Designing a nanobody against a CRM domain

An acidic helix flanked by histidines and lysine-bearing loops poses a chemical problem: a binder must cover the exposed nonpolar patches while accommodating the charged groups around them. This is our site on a CRM domain-containing protein from Pseudomonadota. All structures here are computed, and every verdict on binding is a prediction drawn from a modelled interface.

The target: MPLSKKQIKFLRAKCHDLKAVIMLGQKGLTEEVLNELEIALTHHELVKIKLSVDDRDERKKMIVKICEKSQSKEVQSIGKTLSVYRVNPDKAIIEIPKG

The starting nanobody: QVQLQESGGGLVQAGGSLRLSCAASGRSISDYDMGWFRKAPGKEREFVAAIRRDDGSTYYADSVKGRFAFSRDNAKNTVYLQMNSLKPEDTAVYYCVAYNFRKFGGSYYLARLYWGQGTQVTVSS

Numbering is sequential along each chain, not by an antibody scheme. Substitutions are always in the binder. Each candidate is built from and compared with the incumbent, the best design so far.

Candidate 1. G106E/Y109V alters CDR3, where Gly106 grazes target Asp17 and Tyr109 grazes target Ala20 and Val21. The model says the pair greatly strengthens the interface, and this becomes the incumbent. Glu106 lies near the like-charged Asp17, and Val109 makes no lasting contact. Binder Tyr108 gains a hydrogen bond to the backbone of target Leu46, so the loop may sit better, but neither substitution can be credited alone.

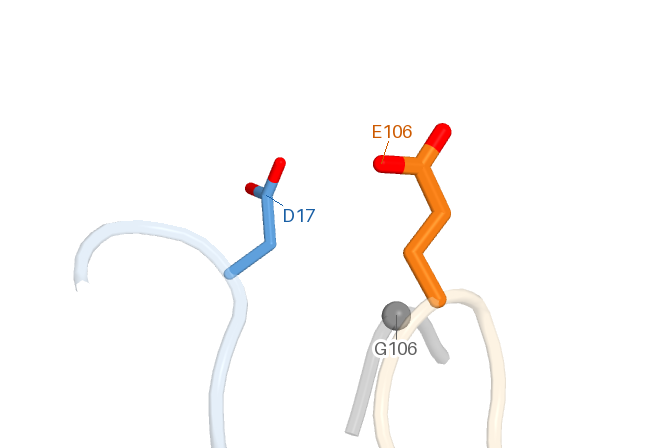
G106E near target Asp17, with the old side chain gray, the new one orange and the target's residues blue. In every panel, a dashed line is a polar contact in that particular model; the text goes by what most predictions agree on, which may be fewer bonds.

Candidate 2. S57I/V109G/A111T changes CDR2 Ser57, which hydrogen-bonds to target Lys91, and two CDR3 residues lacking stable contacts. Once it is made, the predicted interaction is strengthened, and all three carry forward. Ile57 rests against Lys91, plausibly on its hydrocarbon stem, while Gly109 and Thr111 stay unengaged. Binder Phe47 now reaches target Thr42, and binder Tyr59 reaches target His43. The individual contributions are unresolved.

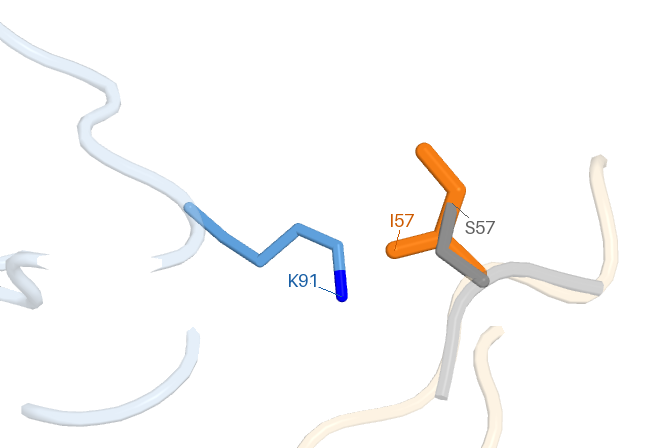
S57I beside target Lys91.

Candidate 3. S107D replaces a CDR3 serine that lies against target Leu18 and Lys19 and hydrogen-bonds to the Lys19 backbone. With this substitution, the complex is expected to form far less readily, so the incumbent stays. Asp107 holds no contact, and binder Phe101 and Tyr108 lose target Ile39 and His44, respectively. A carboxylate probably suits this close approach to backbone poorly, despite the nearby lysine.

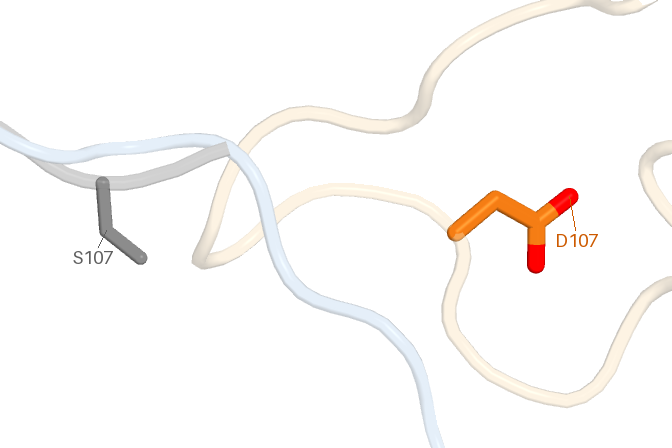
S107D, with the old binder laid onto the new pose and no target residue close enough to draw.

Candidate 4. Y59K replaces the CDR2 ring that covers target Thr42, His43 and Lys91. Against the incumbent, predicted binding is far worse, and the lysine is dropped. The model cannot place this binder reliably. Losing a broad ring and bringing positive charge near Lys91 may both contribute.

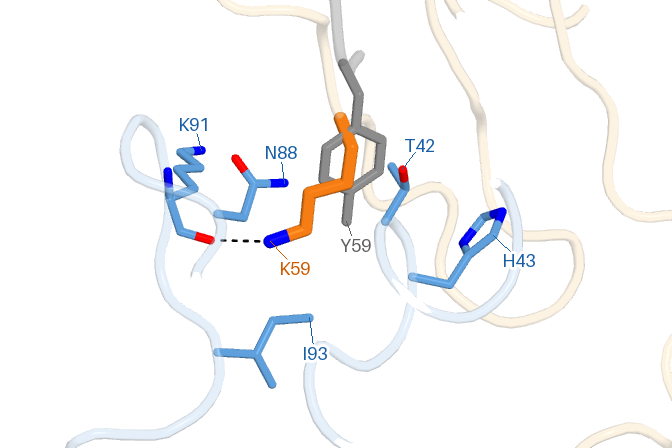
Y59K with target Thr42, His43, Asn88, Lys91 and Ile93.

Candidate 5. S107T adds a methyl group to the serine beside target Leu18 and Lys19. If it is made, binding is likely to be poorer, so serine stays. Thr107 only brushes Lys19, without the backbone hydrogen bond, and binder Tyr108 loses target His44. Since the hydroxyl survives, the branch probably crowds a tight fit.

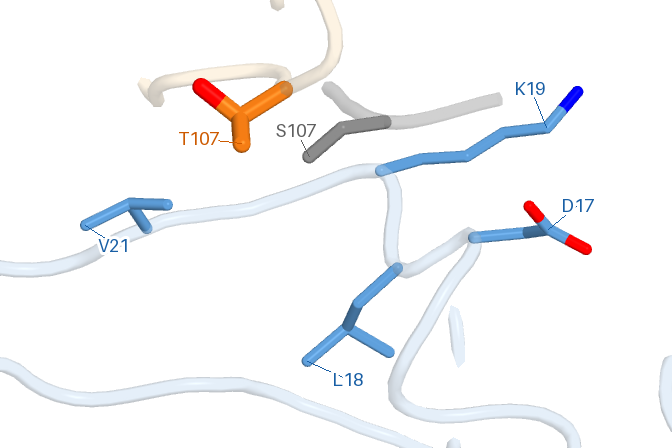
S107T with target Asp17, Leu18, Lys19 and Val21.

Candidate 6. D33Q changes the CDR1 aspartate resting against target His43. The model says it greatly weakens the interface, and it is discarded. Gln33 scarcely reaches His43, while binder Ser107 and Tyr108 lose target Leu18 and His44, respectively. A short acid may suit the histidine better than a longer, neutral amide.

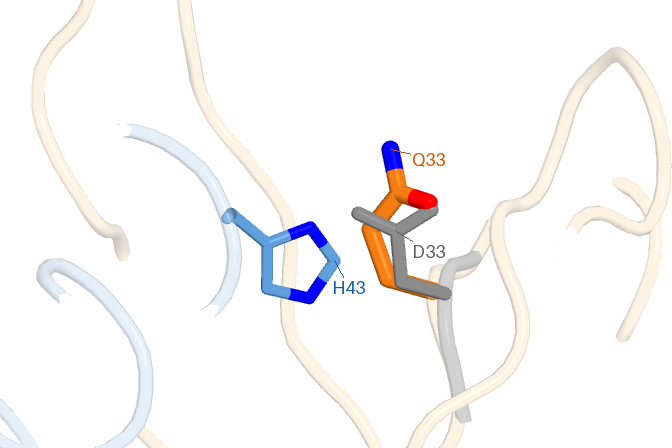
D33Q beside target His43.

Candidate 7. Y99N/Y108D removes two CDR3 rings. Tyr99 contacts target Ile39 and His43, hydrogen-bonding to the latter, and Tyr108 meets target His44. Once both are replaced, the predicted interaction is severely undermined, and the incumbent stands. No dependable binding arrangement emerges. Small polar groups presumably cannot cover the same surface, though the blame cannot be divided.

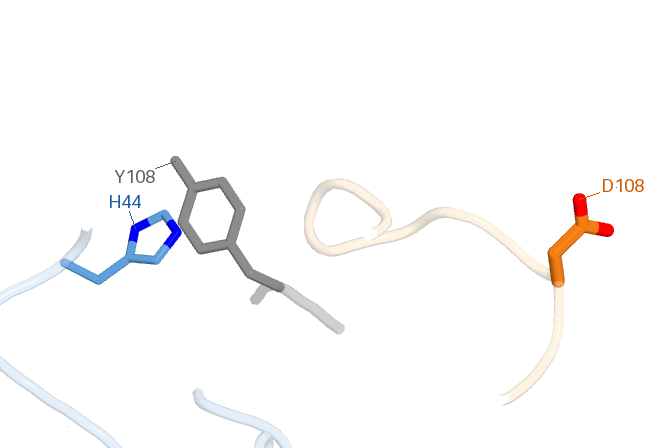
Y108D near target His44, with the variant laid onto the earlier design's pose.

Candidate 8. F101K replaces the CDR3 ring nestled among target Ile39, Ala40, His43 and His44. If the binder takes this lysine, the complex is predicted to form far less readily, so Phe101 remains. The binder's placement becomes uncertain. Burying a charge in this partly nonpolar patch would probably cost hydration without restoring the ring's fit.

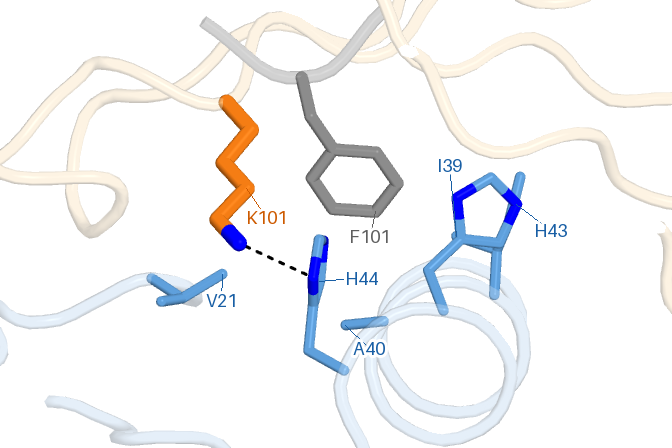
F101K with target Val21, Ile39, Ala40, His43 and His44.

Candidate 9. Y59S shrinks the residue covering target Thr42, His43 and Lys91. Computed binding is worse than the incumbent's, and the tyrosine stays. Ser59 hydrogen-bonds to target Asn88, and the backbone of binder Tyr60 bonds to target Asp90, but binder Phe47 loses Thr42. The new polar contacts apparently fail to repay the lost ring.

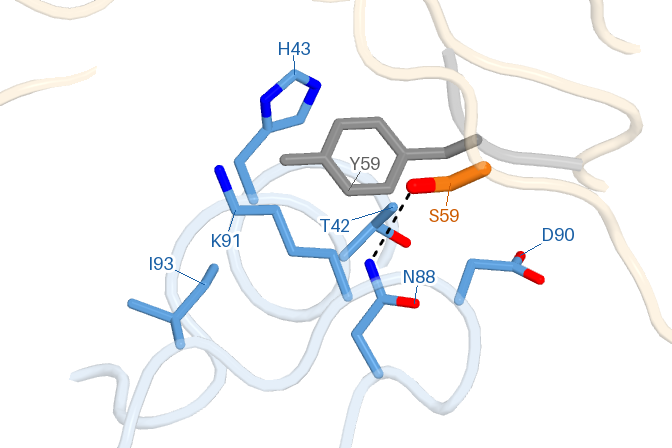
Y59S with target Thr42, His43, Asn88, Asp90, Lys91 and Ile93.

Candidate 10. F104Y adds a hydroxyl to a CDR3 ring lying against target Lys19. With it, binding is likely to be better, and this becomes the incumbent. Tyr104 meets the same lysine. A polar ring edge may suit that charged neighborhood, but no new contact explains the gain.

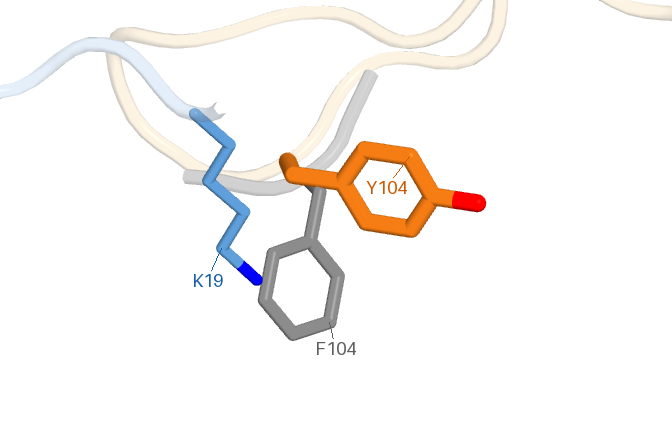
F104Y beside target Lys19.

Candidate 11. R52Y/Y104W/S107F changes CDR2 Arg52, which skims target His43, together with Tyr104 and Ser107, both against target Lys19. The model says the trio greatly weakens the interface, and none is kept. It finds no convincing way to seat the binder. Phe107 is a suspect, since even threonine fits poorly there, but it is not isolated.

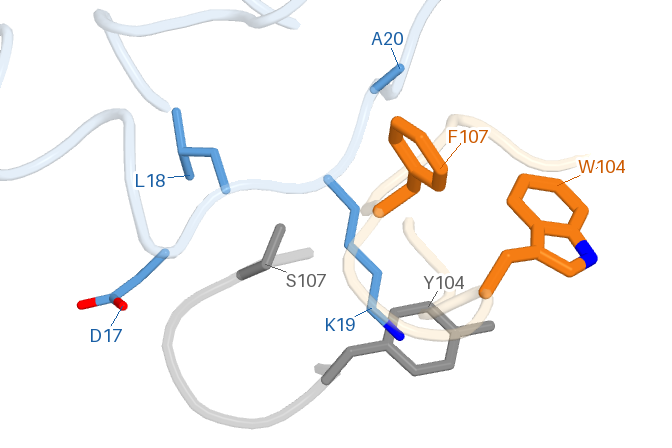
S107F/Y104W near target Asp17, Leu18, Lys19 and Ala20, with the variant laid onto the earlier design's pose.

Candidate 12. S107M/Y108F changes the serine at target Leu18 and Lys19, and the tyrosine that contacts target Val21 and His44 and hydrogen-bonds to the Leu46 backbone. Once both are made, the modelled interaction is badly undermined, so the incumbent holds. Met107 only grazes Lys19 and Lys50, and Phe108 shifts to Lys19. Binder Arg52 and Leu110 gain target His43 and Ile22, respectively. Losing both hydroxyls plausibly unmoors the loop from the target's backbone.

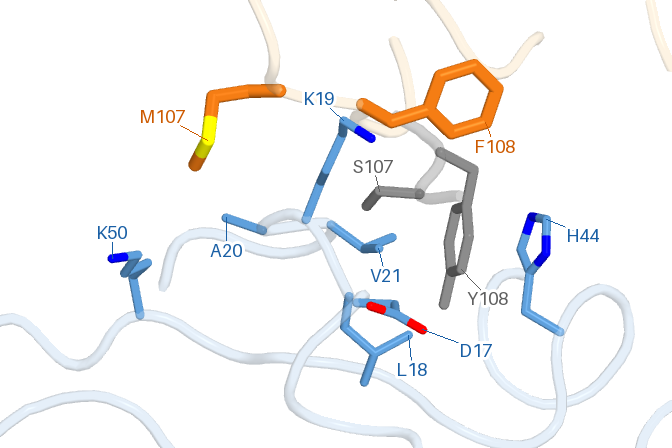
S107M/Y108F with target Asp17, Leu18, Lys19, Ala20, Val21, His44 and Lys50.

Candidate 13. N100Q lengthens a CDR3 amide that has no persistent target contact. With this change, the complex is expected to form more readily, giving a new incumbent. Gln100 is equally unengaged, although the backbone of binder Tyr60 gains a hydrogen bond to target Asp90. The effect is presumably indirect.

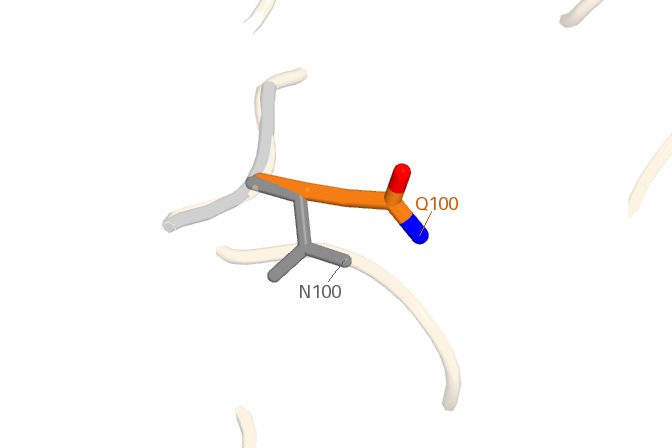
N100Q, with no target residue close enough to draw.

Candidate 14. Y99L replaces the tyrosine that touches target Ile39 and hydrogen-bonds to target His43. Relative to the incumbent, predicted binding is far worse, so Tyr99 stays. The model settles on no trustworthy complex. Hydrophobicity alone seems insufficient here, though the ring's shape and its hydrogen bond are not tested separately.

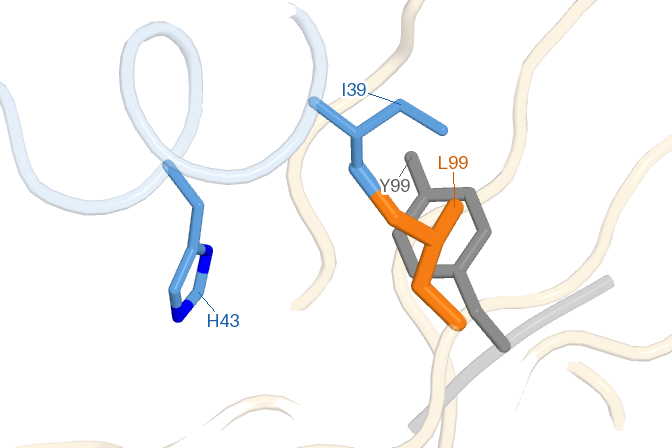
Y99L with target Ile39 and His43.

Candidate 15. Y108L replaces the ring touching target Val21 and His44 and bonding to the Leu46 backbone. If it is made, binding is likely to be poorer, and it is not kept. Leu108 moves against target Lys19, forming backbone-to-backbone hydrogen bonds with Lys19 and Val21. Other contacts reshuffle, with binder Glu106 and Ser107 losing target Asp17 and Leu18, respectively. The new arrangement apparently cannot replace tyrosine's reach to His44 and Leu46.

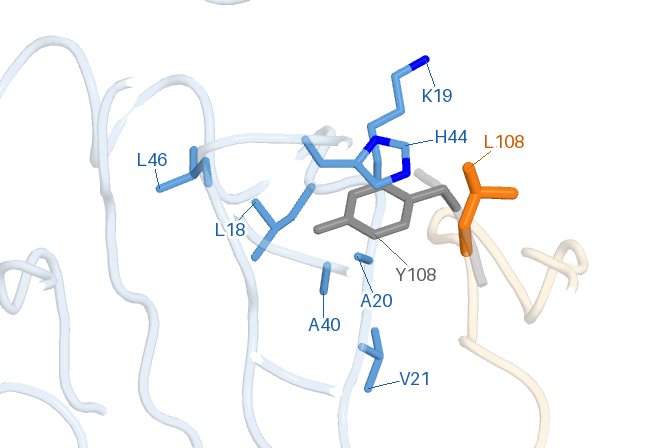
Y108L with target Leu18, Lys19, Ala20, Val21, Ala40, His44 and Leu46.

Candidate 16. Y59F removes the hydroxyl from the ring now covering target Thr42, His43 and Asn88. The model says the interface remains about as strong, and the incumbent is retained. Phe59 keeps the same partners. Taken with the lysine and serine results, this suggests that the ring matters and its hydroxyl is dispensable.

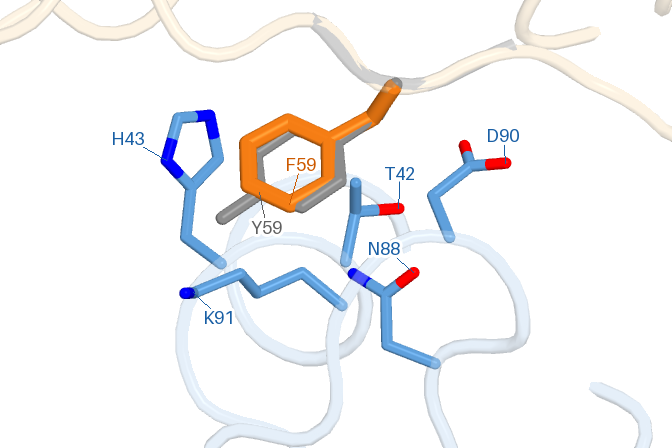
Y59F with target Thr42, His43, Asn88, Asp90 and Lys91.

The best design is candidate 13, which carries S57I/N100Q/F104Y/G106E/Y109G/A111T. Its interface is modelled with confidence, and it is predicted to bind far better than the start.

Its sequence: QVQLQESGGGLVQAGGSLRLSCAASGRSISDYDMGWFRKAPGKEREFVAAIRRDDGITYYADSVKGRFAFSRDNAKNTVYLQMNSLKPEDTAVYYCVAYQFRKYGESYGLTRLYWGQGTQVTVSS

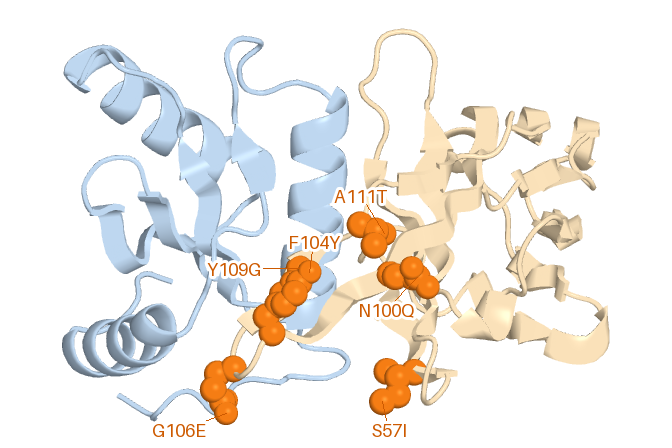
The final complex, with the target pale blue, the binder pale orange and side chains that differ from the start as orange spheres.

What does this target want? The predictions favor aromatic cover over its Ile39 to His44 stretch: binder Tyr99, Phe101, and either tyrosine or phenylalanine at 59, with Asp33 beside target His43. They also favor two binder residues that hydrogen-bond to the target's backbone, a small Ser107 at Lys19 and a long Tyr108 at Leu46. Tyrosine is preferred to phenylalanine at 104, and glutamine to asparagine at 100, for reasons the contacts leave unclear.

Around this core, binder Phe37, Phe47, Leu110, Leu113 and Trp115 line the acidic helix, while binder Glu44 and Lys65 form salt bridges with target Lys69 and Asp90. These positions are never varied, so their importance is untested.

The predictions argue against lysine at 59 or 101, glutamine at 33, trading the interface rings for smaller side chains, and adding charge or bulk at 107. The gains come from changes around these anchors that leave the anchors themselves in place.